Mutations in a nanobody designed against a Bacteroidales DUF3791 protein

The target was a DUF3791 domain-containing protein from Bacteroidales, possibly represented here by a single domain. Its site was largely helical and combined acidic residues (Asp40, Glu43, Glu66, Glu67, Glu70) with nonpolar and aromatic ones (Leu44, Leu52, Tyr59, Ile63), while loops contributed Val49, Ala50, Arg55 and Tyr75. All structures and outcomes were computed, not measured in an assay.

Target sequence: MSEDGKMAMQANKSANVIKAICELYGVSLQEAVDAYYQSDTSELIEDGVADLQCRSDKYLATIIWEEHNEGKRIY

Starting nanobody: QVQLVESGGGSVQPGESLRLSCQASGRIFIIIYMAWYRQAPGKQRELVARIARSGRIKYGDSAWGRFTISRDNTRNTVYLQMTSLNVEDTAVYYCNGFIIPEDPSEGAGNYWGRGTQVTVSS

Residues were numbered sequentially along each chain, without an antibody scheme. All mutations were in the binder, and each variant was built on and compared with the best design so far, called the incumbent.

In the modelled complex, the I32V/S54N variant bound less favorably than the starting design. The binder's Ile32 in CDR1 had packed against the target's Asp40 and Leu44, and Ser54 in CDR2 had hydrogen-bonded to the target's Glu43. The variant had no reliable placement, so its contacts were unknown and neither mutation could be singled out. Both were discarded.

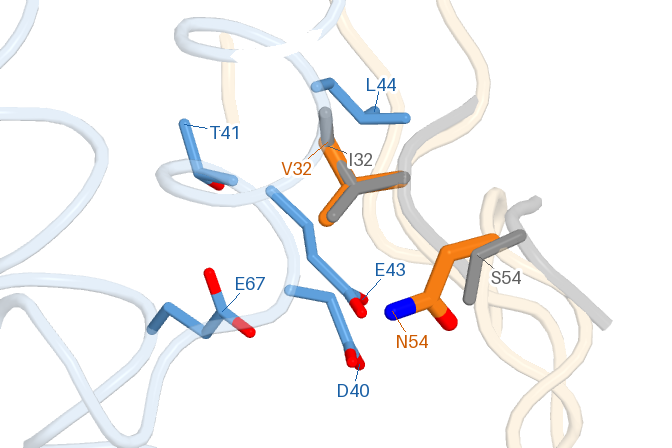
I32V and S54N, laid onto the earlier design's pose near target Asp40, Glu43 and Leu44, with old side chains in gray, new ones in orange and target residues in blue. Throughout, dashed lines are the polar contacts of just the one model drawn; the text counts only contacts that most of the models share.

The S54R/I100V variant's predicted affinity decreased. It replaced the serine bonded to the target's Glu43 and shortened the CDR3 isoleucine that rested on the target's Ile63. Arginine could in principle pair with glutamate, but no dependable pose emerged to show this, and the starting design remained the incumbent.

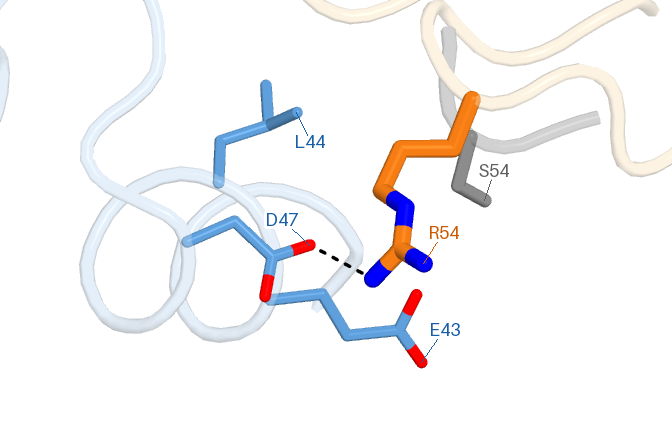
S54R with target Glu43, Leu44 and Asp47.

For N110D, the model expected binding to fall. Asn110 in CDR3 had both packed against the target's Glu70 and hydrogen-bonded to it. Aspartate has nearly the same shape but a negative charge, so repulsion from the glutamate was a plausible cause, although the variant's pose was too uncertain to confirm it. The mutation was dropped.

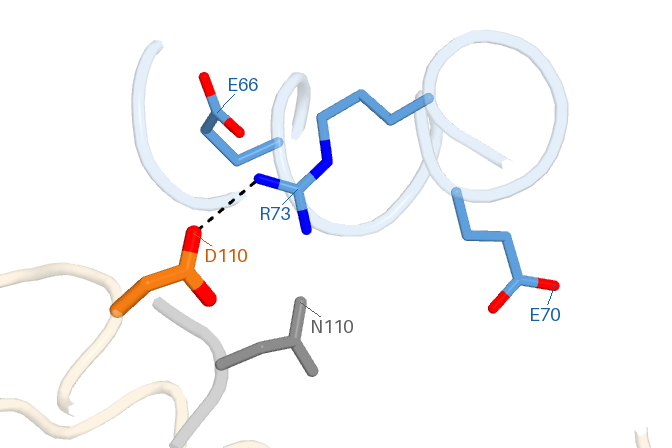
N110D with target Glu66, Glu70 and Arg73.

With I32V and E106L, predicted binding improved greatly. Val32 kept the isoleucine's contacts with the target's Asp40 and Leu44, while position 106 in CDR3 made no persistent contact as either residue. The binder's Ile30 shifted from target Val49 to Ala50 and Leu52, and its framework Tyr37 reached target Tyr75. A smaller residue at 32 may have eased the fit, and losing a negative charge may have suited the acidic site, but the effects were not separated. This variant became the incumbent.

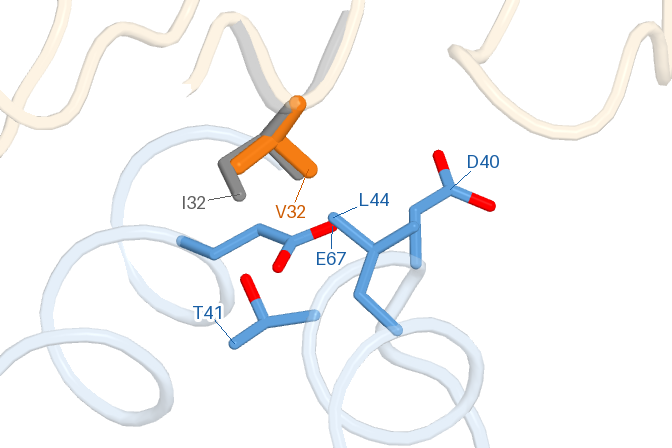
I32V with target Asp40, Thr41, Leu44 and Glu67.

In the model, the R53I variant bound far less favorably than the incumbent. Arg53 in CDR2 had packed against the target's Leu44 and Val49, whereas isoleucine touched only Leu44. Arginine's long aliphatic stem can serve as a nonpolar surface, and the shorter, branched replacement apparently lacked its reach. Arg53 was retained.

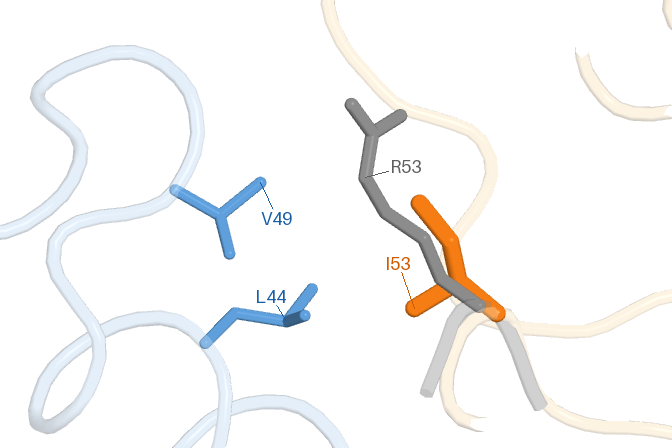
R53I with target Leu44 and Val49.

The F29L/I30V variant's computed affinity increased. Both CDR1 side chains became smaller. Of the phenylalanine's target partners, Ala50, Leu52 and Arg55, Leu29 kept only Ala50, and Val30 gave up packing on Ala50 and Leu52 for light contact with Leu44, Val49 and Leu52. The binder's Ala52 loosened from target Asp40, but in CDR3, Ile100 gained target Leu52 and Pro104 gained target Tyr59. A slimmer CDR1 may therefore have let CDR3 settle closer. The pair was carried forward together.

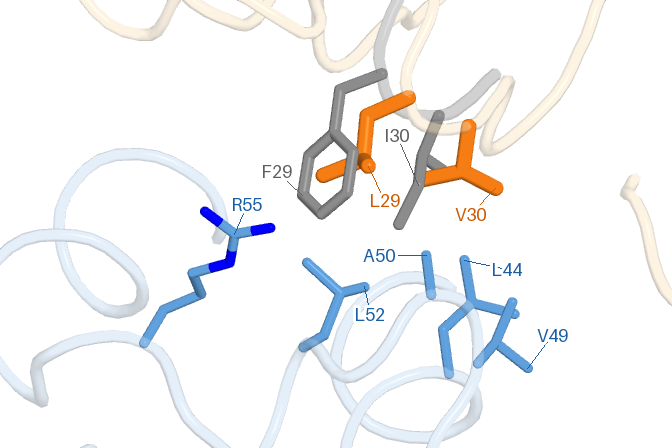
F29L and I30V with target Leu44, Val49, Ala50, Leu52 and Arg55.

For V32M, the model expected binding to fall sharply. Val32 had sat against the target's Asp40 and Leu44, and with methionine the complex could not be placed with confidence. The longer side chain may have overfilled a space suited to a compact one. Valine stayed.

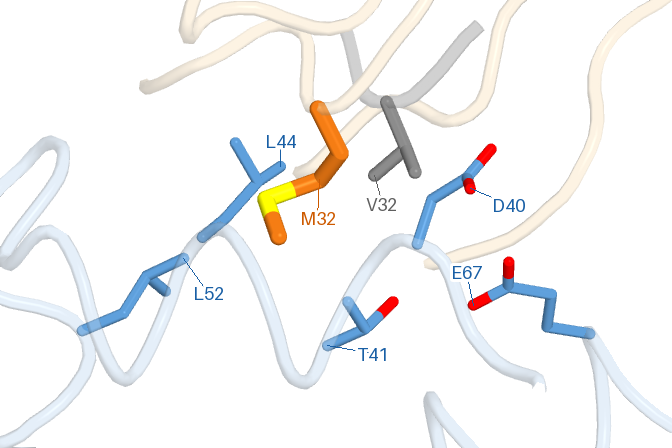
V32M with target Asp40, Thr41, Leu44, Leu52 and Glu67.

With R53Y, predicted binding improved. Tyr53 packed against the same two target residues as arginine, Leu44 and Val49. An aromatic ring plausibly covered this nonpolar pair with a broader, more rigid surface while retaining the reach that isoleucine had lacked. The variant became the incumbent.

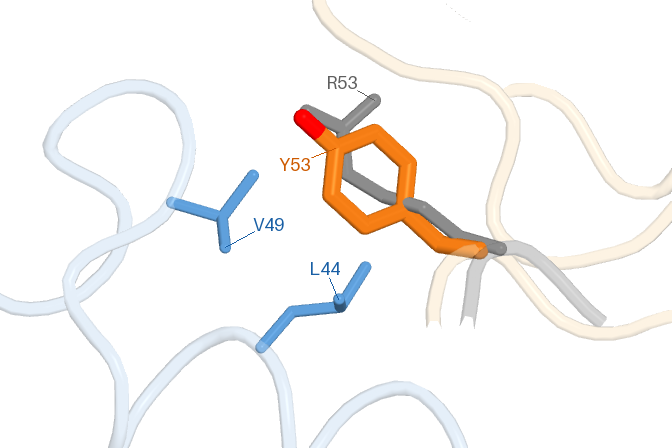
R53Y with target Leu44 and Val49.

The Y53L/I100Y variant bound far less favorably than the incumbent in the modelled complex. It removed the ring lying on the target's Leu44 and Val49 and added one where Ile100 had met the target's Leu52 and Ile63. Lost reach at 53 or crowding at 100 could have been responsible, but no trustworthy pose was available to examine. Neither mutation was kept.

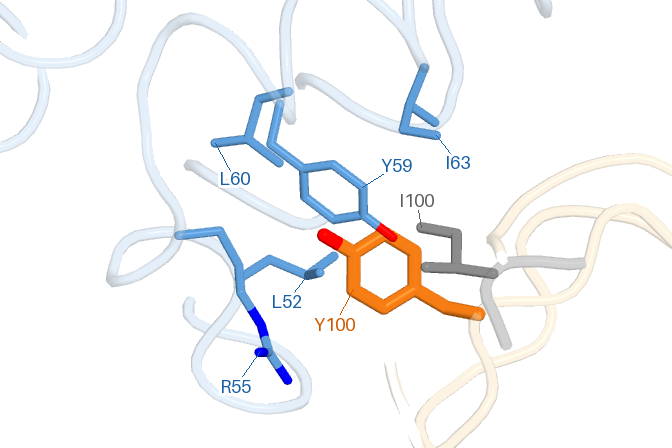
I100Y with target Leu52, Arg55, Tyr59, Leu60 and Ile63.

The predicted affinity of the Y33M/G109D variant decreased. Tyr33 in CDR1 had packed against the target's Glu67, while methionine only grazed Asp40 and Glu70. In CDR3, Asp109 put a negative charge close to the target's Glu66, which glycine had merely brushed. The binder also lost Pro104's contact with target Tyr59 and Asn110's hydrogen bond to target Glu70. Poorer packing and repulsion were both credible causes, and the incumbent stood.

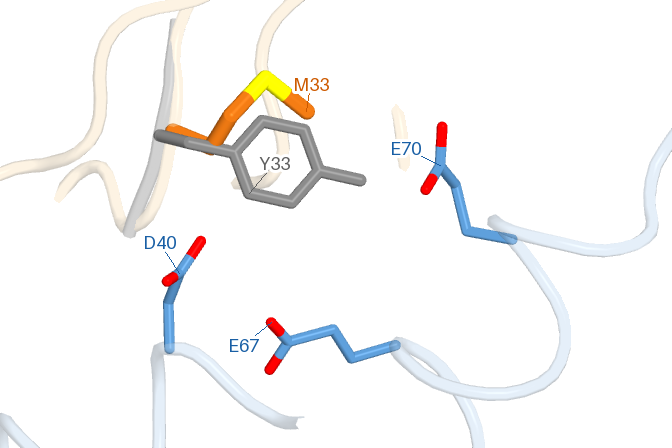
Y33M with target Asp40, Glu67 and Glu70.

For N110A, the model expected binding to rise. Ala110 still packed against the target's Glu70, although the hydrogen bond was gone. An exposed hydrogen bond competes with water and can contribute little, which may explain why this one was dispensable. Together with N110D, the result suggested a preference for a small, uncharged residue here. Ala110 was carried forward.

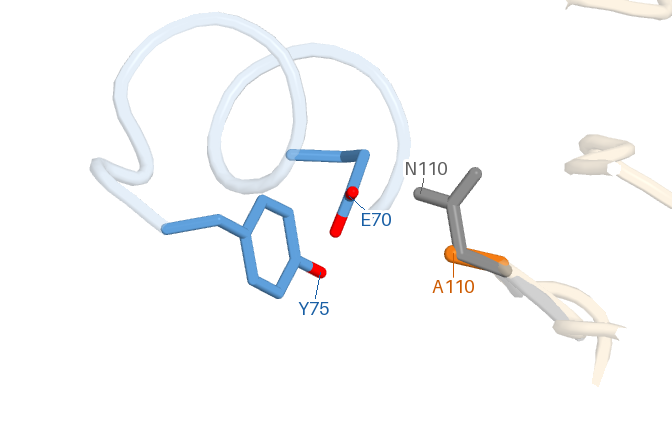
N110A with target Glu70 and Tyr75.

With P101H, predicted binding was essentially unaffected. Proline and histidine at this CDR3 position both made only glancing contact with the target's Tyr59, consistent with a peripheral role. The binder's Ser54 regained its hydrogen bond to target Glu43, absent in the incumbent, without evident benefit. Pro101 was retained.

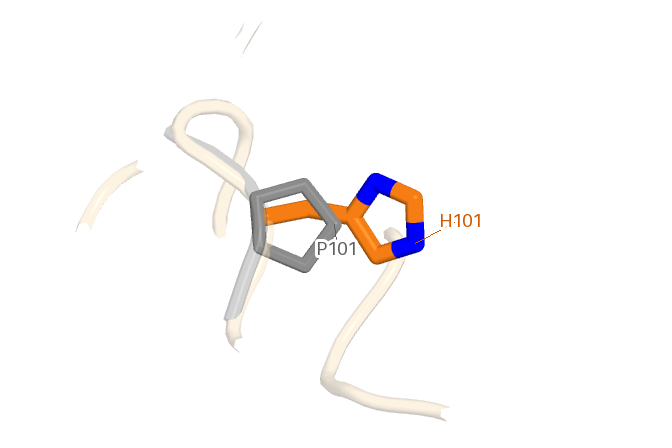
P101H, with no target residue close enough to be drawn.

In the model, the A52S variant bound about as favorably as the incumbent. Both small side chains at this CDR2 position lay just within reach of the target's Asp40, and the added hydroxyl formed no hydrogen bond with it. The bond from binder Ser54 to target Glu43 again appeared without a net gain, and the incumbent was unchanged.

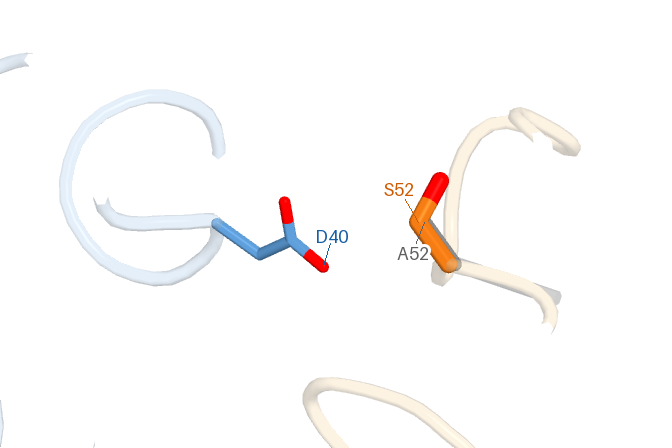
A52S with target Asp40.

The V32R/F98N variant's computed affinity decreased steeply. Arg32 left the target's Asp40 and Leu44 and instead formed salt bridges with Glu66 and Glu67 and hydrogen bonds with Thr41 and the Ile63 backbone. Phe98 in CDR3 had packed against target Glu66, Glu67 and Glu70, whereas asparagine only skimmed Glu66 and Glu70. The binder's Ile100 also lost target Leu52. The new polar bonds apparently did not repay the lost packing and the cost of stripping water from charged groups. Both mutations were discarded.

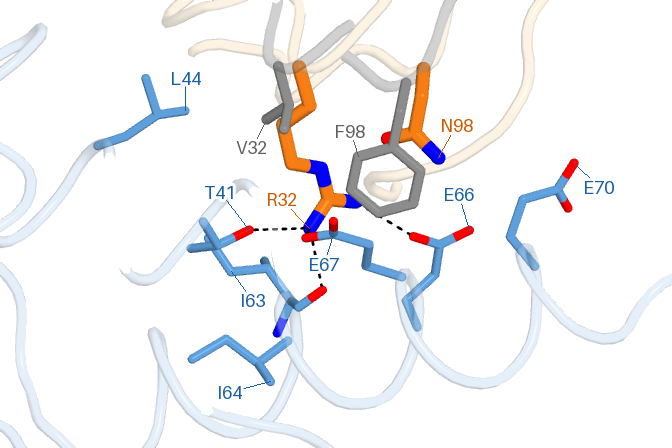
V32R and F98N with target Thr41, Leu44, Ile63, Glu66, Glu67 and Glu70.

For I100M, the model expected binding to fall. Met100 kept the isoleucine's contacts with the target's Leu52 and Ile63 and added Tyr59, so the contacts alone did not explain the loss. A flexible methionine may have paid more to become ordered than the branched isoleucine, which was kept.

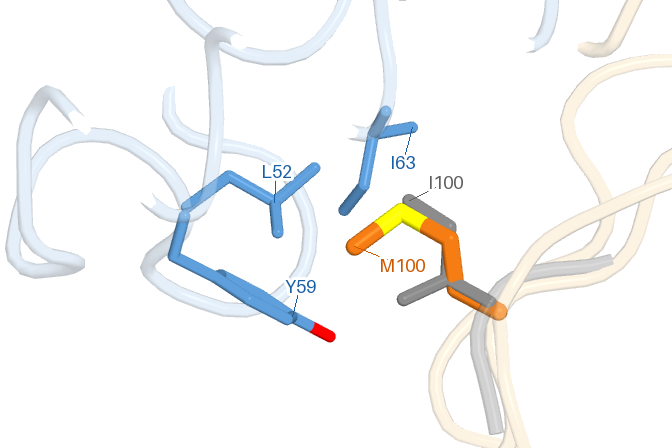
I100M with target Leu52, Tyr59 and Ile63.

With Y53R and F98I, predicted binding suffered greatly. Arg53 still met the target's Leu44 and Val49, but Ile98 held only Glu67 of the three glutamates that phenylalanine had covered. Contacts shifted widely: the binder's Val32, Tyr37 and Ala108 gained target Thr41, Glu70 and Tyr59, respectively, while its Val30, Arg45 and Pro104 lost Leu44, Tyr75 and Tyr59. Arginine had already ranked below tyrosine at 53, and losing the ring at 98 probably added to that cost. The incumbent stood.

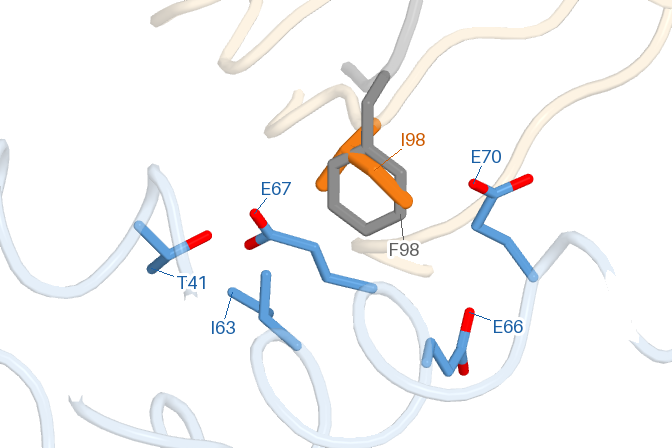
F98I with target Thr41, Ile63, Glu66, Glu67 and Glu70.

The V30Y/I100V variant bound far less favorably than the incumbent in the modelled complex. Tyr30 kept the valine's contact with the target's Leu44 and extended to Leu52, while Val100 lost Leu52 and held only Ile63. Target Leu52 thus passed from CDR3 to CDR1, roughly reversing the shift seen with F29L/I30V. This suggested that it was better covered from position 100, though neither mutation was isolated. Both were dropped.

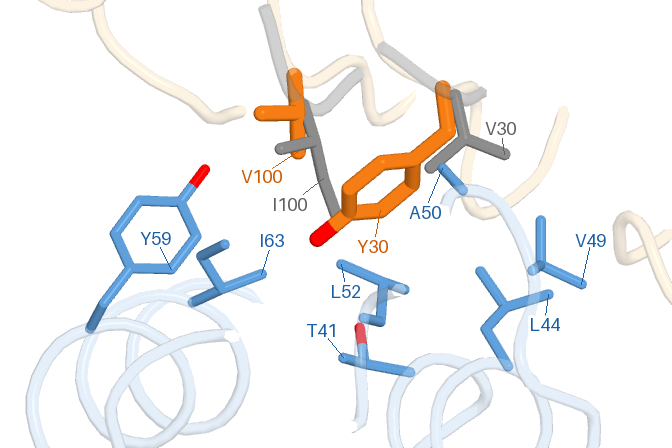
V30Y and I100V with target Leu44, Val49, Leu52, Tyr59 and Ile63.

The R56N/I100M variant's predicted affinity decreased markedly. Arg56 in CDR2 had formed salt bridges with the target's Asp40 and Glu43, whereas the short, neutral asparagine barely reached Glu43. Met100 stayed on target Leu52 and Ile63, and the binder's Ala52 moved onto target Asp40. Because I100M alone had cost less, the lost salt bridges probably accounted for the additional decline. The variant was not kept.

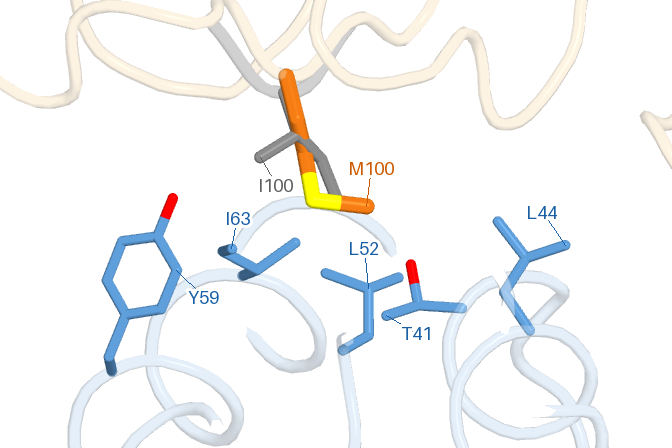
I100M with target Thr41, Leu44, Leu52, Tyr59 and Ile63.

For L29F with I100F, the model expected binding to fall substantially. Leu29, which by then packed against the target's Ala50 and Arg55, gave way to a ring that only brushed them. Phe100 added target Thr41 and Tyr59 to Leu52 and Ile63. The binder's framework Gln44 gained target Ile74, while its Pro104 lost target Tyr59. The added bulk may have displaced the loops despite the wider contact at 100, and both mutations were discarded.

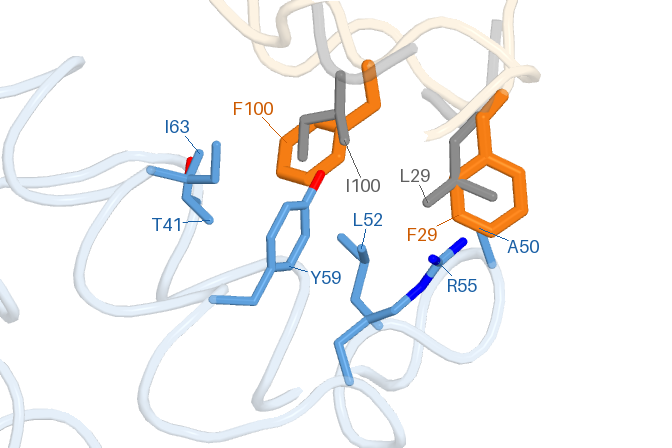
I100F and L29F with target Thr41, Ala50, Leu52, Arg55, Tyr59 and Ile63.

The best design overall was the incumbent established by N110A, which carried F29L, I30V, I32V, R53Y, E106L and N110A. It had a confidently modelled interface and was predicted to bind far better than the starting design.

Final nanobody: QVQLVESGGGSVQPGESLRLSCQASGRILVIVYMAWYRQAPGKQRELVARIAYSGRIKYGDSAWGRFTISRDNTRNTVYLQMTSLNVEDTAVYYCNGFIIPEDPSLGAGAYWGRGTQVTVSS

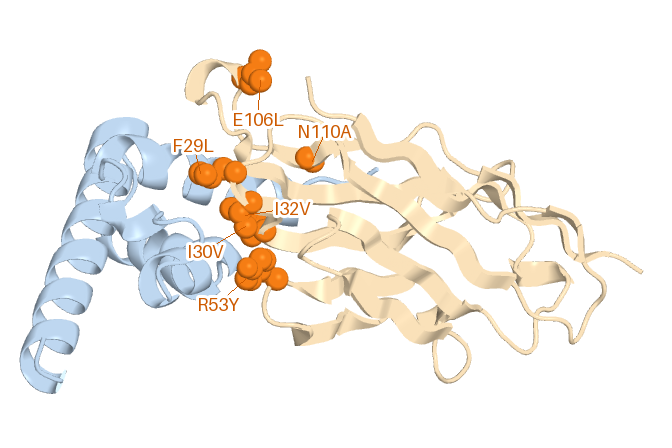
The final complex, with the target in pale blue, the binder in pale orange and side chains that differ from the start as orange spheres.

On the target's nonpolar surface, the predictions favored compact aliphatic binder residues: Leu29 on Ala50 and Arg55, Val30 and Val32 on Leu44, and Ile100 on Leu52 and Ile63. They favored aromatic rings where a wider span was needed, with Tyr53 across target Leu44 and Val49 and, on evidence from paired mutations, Phe98 and Tyr33 against the glutamate-rich helix. Arg56 supplied a positive charge for target Asp40 and Glu43, and a small, neutral Ala110 suited target Glu70. The binder's Pro104 and Ala108 on target Tyr59 and Ile63, and its framework Arg45 and Trp112 on target Tyr75, completed the interface but were never varied.

The predictions disfavored acidic binder residues beside target Glu66 and Glu70, long side chains at 32, a short branched one at 53, and every tested replacement of Ile100, although only methionine was tried there alone. Additional contacts or hydrogen bonds were no guarantee of a predicted gain, and the designs that ranked highest combined closely fitted packing with the existing salt bridges from Arg56.